The target was a DUF2283 domain-containing protein from Thermoprotei: MSDQENKKFNIYDLNNLWIEYDKQNDSLYIYFAPENVEAEESFLIGDDVIVAVKDDSLISITIMNFSKRIGVELC

The starting binder was a nanobody, numbered here sequentially along the chain: DVQLQESGGGSVQAGGSLTLSCTASGLTFSNYAFGWYRQAPGKERELIATIINNGQISYKDSVQGRFIITRDNTGDNTKSTVTLQMNRLKPEDTAVYYCNTFNINRPVWTWGQGTRVTVSS

Every structure and every effect on binding described here was computed, a reasonable guess at best, and nothing was measured.

The first candidate carried one swap in the binder's first CDR loop, Asn31 to Arg. The likely effect of Asn31 to Arg was that binding got neither stronger nor weaker, so the starting design stayed the working design. Asn31 had sat close to the target's Glu38 and Ala39 without a firm contact. Arg31 reached the backbone of Ala39 with a side-chain hydrogen bond. It formed no salt bridge with the nearby glutamates, which may be why the extra charge brought no gain.

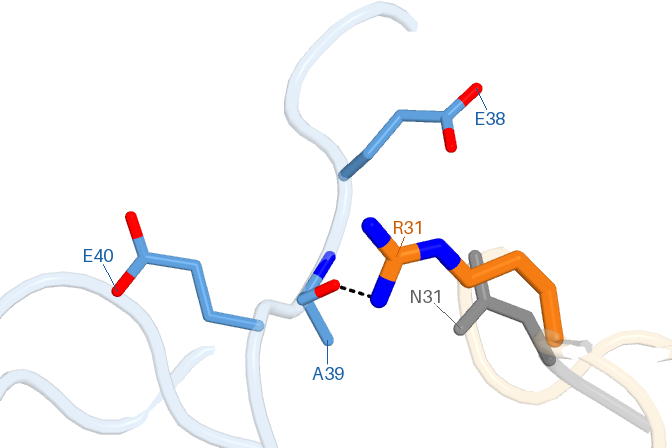
Asn31 to Arg near the target's Glu38, Ala39 and Glu40, with the old side chain in gray, the new one in orange and the target's residues in blue. These views use one predicted model apiece and draw its polar contacts as dashes; a bond that most other predictions lack is treated as absent in the text.

Next came a double swap: Ile57 to Phe in the second CDR loop and Asn105 to Thr in the third. With both built in, the binder was predicted to bind the target as before, and the working design was kept. Position 57 only brushed the target's Leu44, with either side chain. Asn105 had bonded to Tyr31 through its own backbone, and through its side chain to Glu38 and the backbone of Ala39. Thr105 lost all three bonds and packed on Ala39 and Ile59. Ser58 and Trp111 of the binder each lost a hydrogen bond too, while Ile52 and Ile104 gained packing. The contacts don't really explain why the prediction came out level.

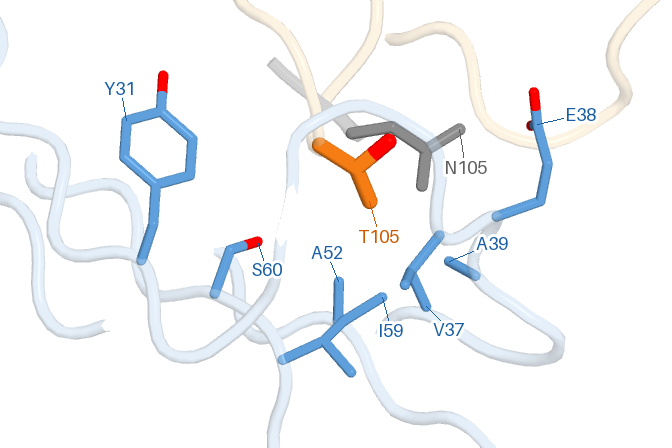
Asn105 to Thr, with the target's Tyr31, Val37, Glu38, Ala39, Ala52, Ile59 and Ser60.

The third candidate swapped Arg106 to Ala, again in the third CDR loop. It was Arg106 to Ala whose predicted consequences came next: binding held, and the working design did not change. Arg106 had only come near the target's Glu35, and Ala106 lay just within reach of Tyr31. Elsewhere, the binder's Asn31 gained a hydrogen bond to the backbone of Ala39, and Trp111 lost its bond to Asn25. A side chain with so little contact probably had little to lose.

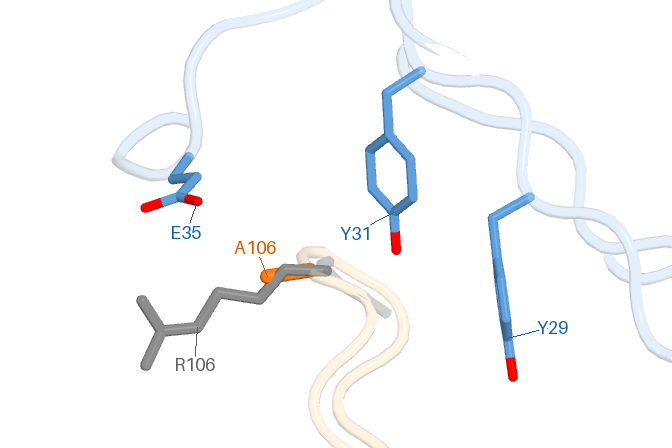
Arg106 to Ala, with the target's Tyr29, Tyr31 and Glu35.

Then back to the first loop, with Asn31 to Phe. Engineered into the working design, this swap was predicted to preserve binding, and it was not carried forward. Phe31 packed on the target's Glu40, where Asn31 had made only loose contact with Glu38 and Ala39. Ile104 of the binder gave up its packing on Ser42. An aromatic ring resting on a charged residue may have gained little from being hydrophobic.

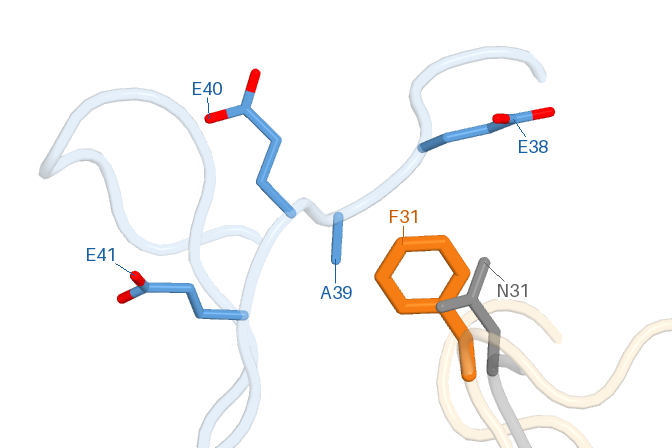
Asn31 to Phe, with the target's Glu38, Ala39, Glu40 and Glu41.

Another pair followed in the third loop: Pro107 to Leu and Trp109 to Asn. The modeled complex suggested that the pair, versus the working design, did not change binding, so neither swap was kept. Leu107 held Pro107's packing on the target's Trp18 and Tyr29 and added Tyr31. Asn109 still packed on Asn25, but lost Trp109's hydrogen bond to Asp22 and its packing on Ser27. Perhaps the gain at one position paid for the loss at the other; the pair can't tell us.

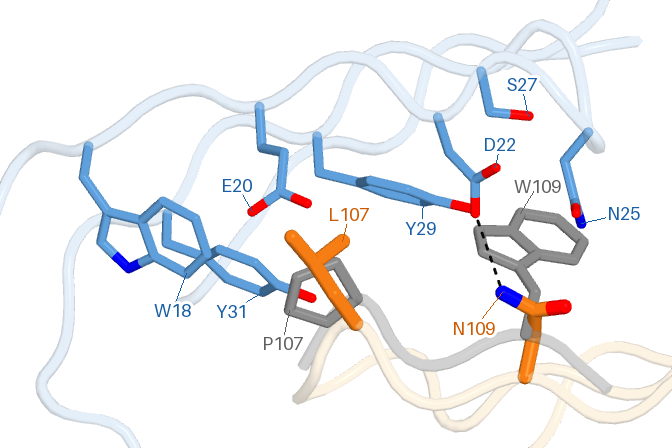
Pro107 to Leu and Trp109 to Asn, with the target's Trp18, Glu20, Asp22, Asn25, Ser27, Tyr29 and Tyr31.

The sixth candidate swapped Asn54 to Pro in the second loop. Following Asn54 to Pro, the complex showed unchanged predicted binding, and the working design stood. Asn54 had used its side chain to bond to the backbone of the target's Ser42. Pro54 had no lasting contact with the target, since its side chain cannot hydrogen-bond. Around it, Ile52 gained packing on Ser42, Ile104 lost the same contact, and Trp111 stopped packing on Asn25. That lost bond was perhaps worth little by itself.

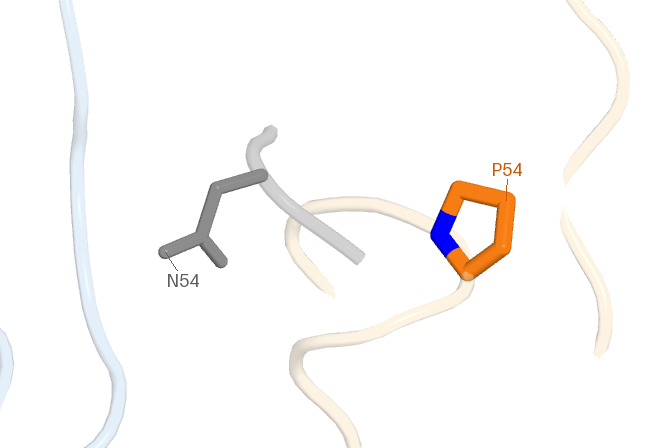
Asn54 to Pro, with the old binder laid onto the new pose and no target residue close enough to be drawn.

Now two swaps in different loops: Ala33 to Leu in the first, and Phe102 to Leu in the third. The likely effect of the pair was that binding got stronger, and this candidate became the working design. Ala33 had only neared the target's Ile50, whereas Leu33 packed on Ile50 and Met64. Phe102 had packed on Tyr29, Ile50 and Thr62, and Leu102 just skimmed Tyr29 and Thr62. Asn31 gained a hydrogen bond to Ser42, while Ile52 and Ile104 each lost a packing contact. The larger hydrophobic side chain at 33 may have helped, but the two swaps were not separated here.

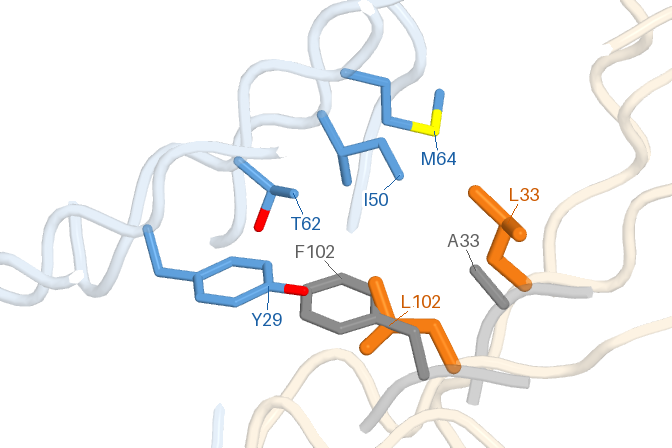
Phe102 to Leu and Ala33 to Leu, with the target's Tyr29, Ile50, Thr62 and Met64.

On that new background, Pro107 was swapped to Arg. With Arg107 in place, the binder was predicted to bind the target far more tightly, and the swap was carried forward. Pro107 had packed on the target's Trp18, Tyr29 and Tyr31. Arg107 kept to the two tyrosines, hydrogen-bonded to Tyr31, and formed salt bridges with Glu20 and Glu35. Nearby, Arg106 picked up a salt bridge with Glu38, Asn105 packed on Ala39 and Trp109 on Met64, though Ile104 lost a backbone bond to Tyr31. The likely reason is charge: a positive side chain between two acidic ones.

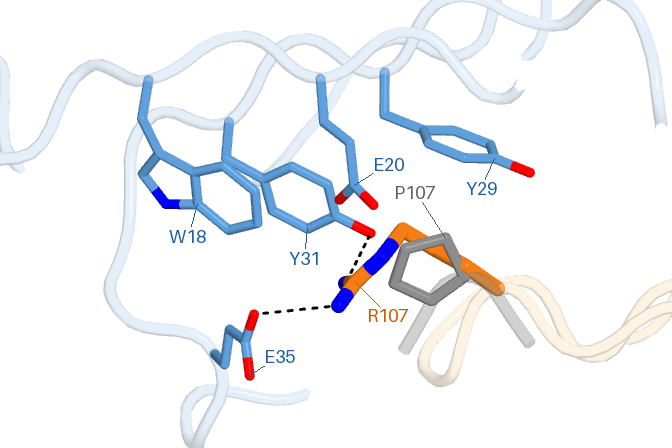
Pro107 to Arg, with the target's Trp18, Glu20, Tyr29, Tyr31 and Glu35.

The next candidate returned to position 33, with Leu33 to Gly. It was Leu33 to Gly whose predicted consequences were at issue: binding worsened greatly, and the working design was retained. Leu33 had been packing on the target's Ile50 and Met64. With Gly33, the model could no longer place the binder with confidence, so there were no new contacts to read. Glycine has no side chain to cover those two hydrophobic residues, which probably mattered.

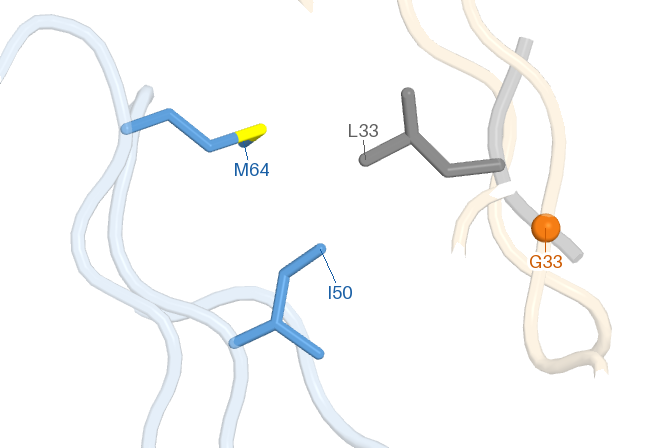
Leu33 to Gly, with the target's Ile50 and Met64.

Then came Asn105 to Arg, in the third loop. Engineered into the working design, the swap was predicted to loosen binding, and it was dropped. Asn105 had packed on the target's Glu38 and Ala39 and bonded to the backbone of Ala39. Arg105 packed on Glu38, formed a salt bridge with it, and bonded to the backbone of Glu35. But Arg106 lost its own salt bridge with Glu38, so the charge pairing may have been moved rather than added.

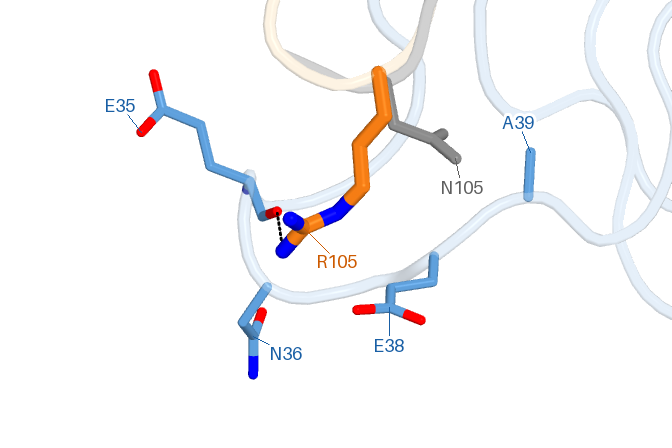
Asn105 to Arg, with the target's Glu35, Asn36, Glu38 and Ala39.

Position 107 was tested again, with Arg107 to Ile. The modeled complex suggested that this swap, versus the working design, loosened binding, and Arg107 stayed. Ile107 still packed on the target's Tyr29 and Tyr31. Gone were the salt bridges with Glu20 and Glu35 and the hydrogen bond to Tyr31, and Arg106 lost its salt bridge with Glu38 as well. An uncharged side chain could not answer those glutamates, which likely explains the drop.

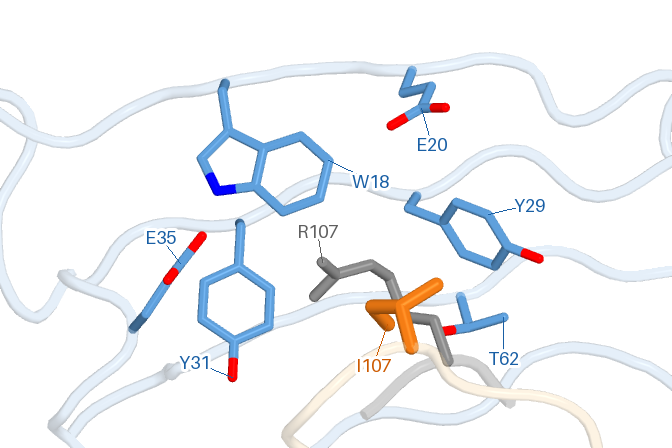
Arg107 to Ile, with the target's Trp18, Glu20, Tyr29, Tyr31, Glu35 and Thr62.

A smaller change came next, Ile57 to Val in the second loop. Following Ile57 to Val, the complex showed unchanged predicted binding, and the working design was left alone. Both side chains merely grazed the target's Leu44. Trimming a hydrophobic side chain that made so little contact presumably cost nothing.

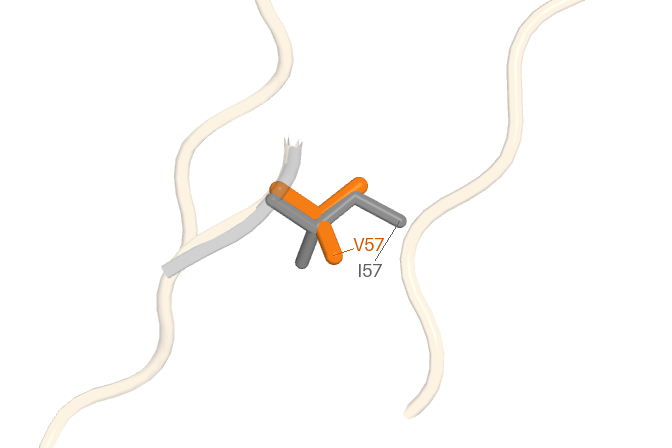
Ile57 to Val, with no target residue close enough to be drawn.

Arg106 was then swapped to Lys. The likely effect of Arg106 to Lys was that binding got neither stronger nor weaker, and Arg106 was kept. Arg106 had by now a salt bridge with the target's Glu38, and Lys106 made the same one. The positive charge was preserved, which fits a level result.

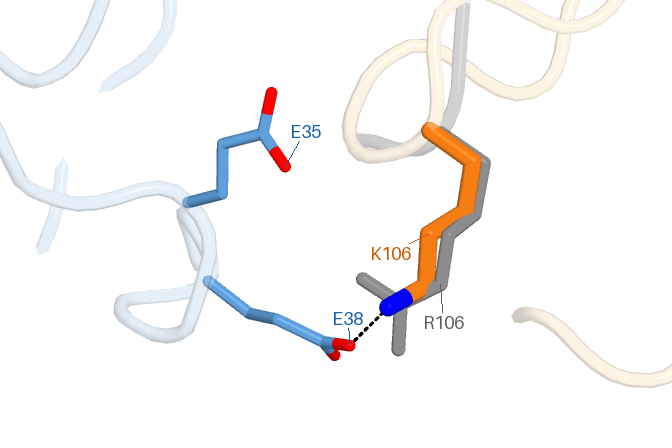
Arg106 to Lys, with the target's Glu35 and Glu38.

Lysine was also tried next door, as Asn105 to Lys. With Lys105 in place, the binder was predicted to bind the target more loosely, and the swap was not kept. Lys105 packed on the target's Glu38 and formed a salt bridge with it, but lost Asn105's packing and hydrogen bond at Ala39. Arg106 lost its salt bridge with Glu38, and Arg107 its hydrogen bond to Tyr31. Asn31 now packed on Ser42 instead of bonding to it. As with Arg105, a second positive charge probably competed for the same glutamate.

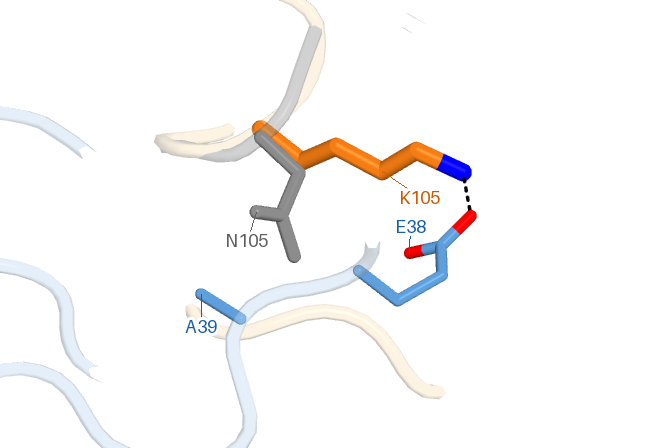
Asn105 to Lys, with the target's Glu38 and Ala39.

The following candidate swapped Asn31 to Leu. It was Asn31 to Leu whose predicted consequences came next: binding improved, and Leu31 joined the working design. Asn31 had held a hydrogen bond to the target's Ser42. Leu31 packed instead on Ala39, Glu40 and Glu41. The binder's Asn53 took up a bond to Ser42, while Arg106 lost its salt bridge with Glu38. Broader packing by a hydrophobic side chain, with Ser42 still bonded, may account for the gain.

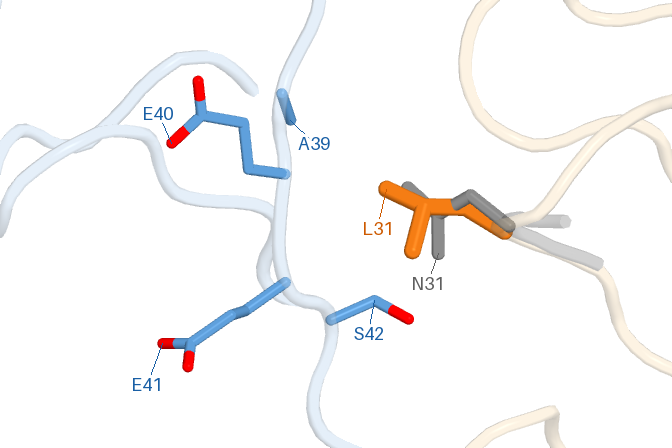
Asn31 to Leu, with the target's Ala39, Glu40, Glu41 and Ser42.

Next, Leu102 was swapped to Gln. Engineered into the working design, it was predicted to loosen binding, so Leu102 remained. Leu102 had lightly touched the target's Ile50 and Thr62. Gln102 found a hydrogen bond to Tyr29, yet that did not rescue the prediction. A polar side chain near Ile50 may simply have been a poorer match.

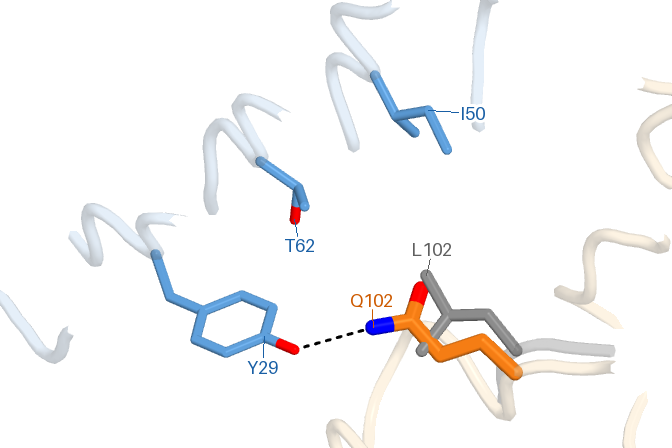
Leu102 to Gln, with the target's Tyr29, Ile50 and Thr62.

Two swaps then came together, Leu31 to Lys and Asn54 to Pro. The modeled complex suggested that the pair, versus the working design, loosened binding, and both were set aside. Lys31 hovered near the target's Glu40, Glu41 and Ser42 without a salt bridge, and Leu31's packing was gone. Pro54 again lost the bond to the backbone of Ser42. Arg106 regained its salt bridge with Glu38, but Asn53 lost its bond to Ser42 and Asn105 its packing on Ala39. Losing the hydrophobic contact at 31 may have hurt, though the pair leaves the blame shared.

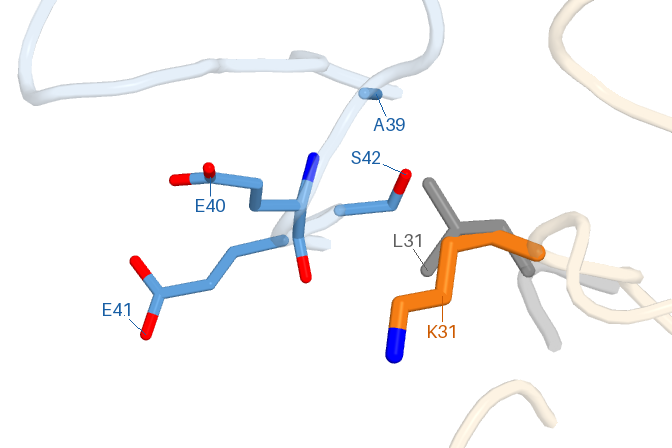
Leu31 to Lys, with the target's Ala39, Glu40, Glu41 and Ser42.

Another pair followed: Ser58 to Pro in the second loop and Ile104 to Arg in the third. Following these swaps, the complex showed severely impaired predicted binding, and neither was adopted. Ser58 had packed on and hydrogen-bonded to the target's Asp47, and Ile104 had packed on Ile50. The model found no placement it could trust, so the new contacts can't be read. A charged side chain facing Ile50 was probably unwelcome, but the share of each swap is unknown.

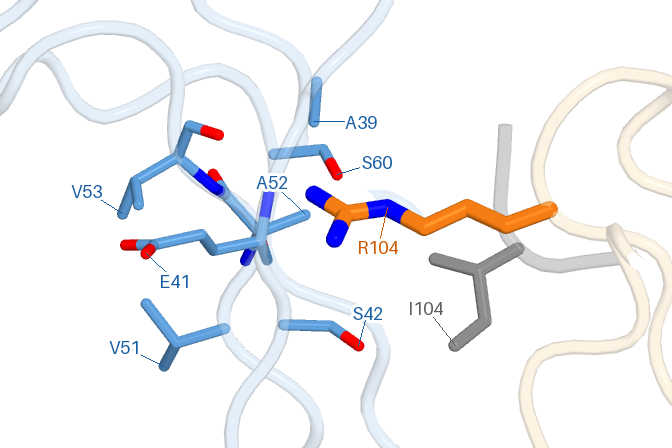
Ile104 to Arg, with the variant laid onto the earlier design's pose and the target's Ala39, Glu41, Ser42, Val51, Ala52, Val53 and Ser60.

That left the working design with Leu31, Leu33, Leu102 and Arg107 as the best of all, predicted to bind far more tightly than the start: DVQLQESGGGSVQAGGSLTLSCTASGLTFSLYLFGWYRQAPGKERELIATIINNGQISYKDSVQGRFIITRDNTGDNTKSTVTLQMNRLKPEDTAVYYCNTLNINRRVWTWGQGTRVTVSS

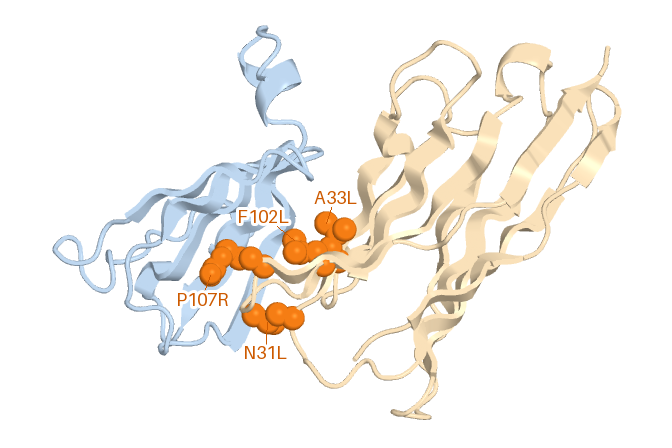
The whole final complex, with the target in pale blue, the binder in pale orange and the side chains that differ from the start as orange spheres.

So what did the predictions favor against this target? Above all, a positive side chain at binder position 107, where Arg met Glu20 and Glu35 and rested on Tyr29 and Tyr31. Ile there was predicted to be weaker.

In the first loop, they favored Leu at 33, against Ile50 and Met64, and Leu at 31, along Ala39, Glu40 and Glu41. Arg and Phe at 31 had brought no gain in the starting design, and Lys fared worse, though alongside Pro54.

At 105, they favored a small polar Asn beside Ala39. Arg and Lys were both predicted to be weaker there, even with a salt bridge to Glu38, so more positive charge was not automatically better. At 102, Leu was preferred to Gln, but whether it beat the original Phe was never isolated.

Positions 57 and 106 were forgiving in the swaps tried. Asn54 to Pro was level alone, and weaker only in company. Ser58 and Ile104 are best left as they were, with the caution that they were changed only together. Gln56, which packed on Phe43 and Leu44 and bonded to Leu44's backbone, was never tested, and is a sensible one to keep.

The things to avoid, then, were an empty space over Ile50 and Met64, an uncharged side chain between Glu20 and Glu35, and a second positive charge crowding Glu38.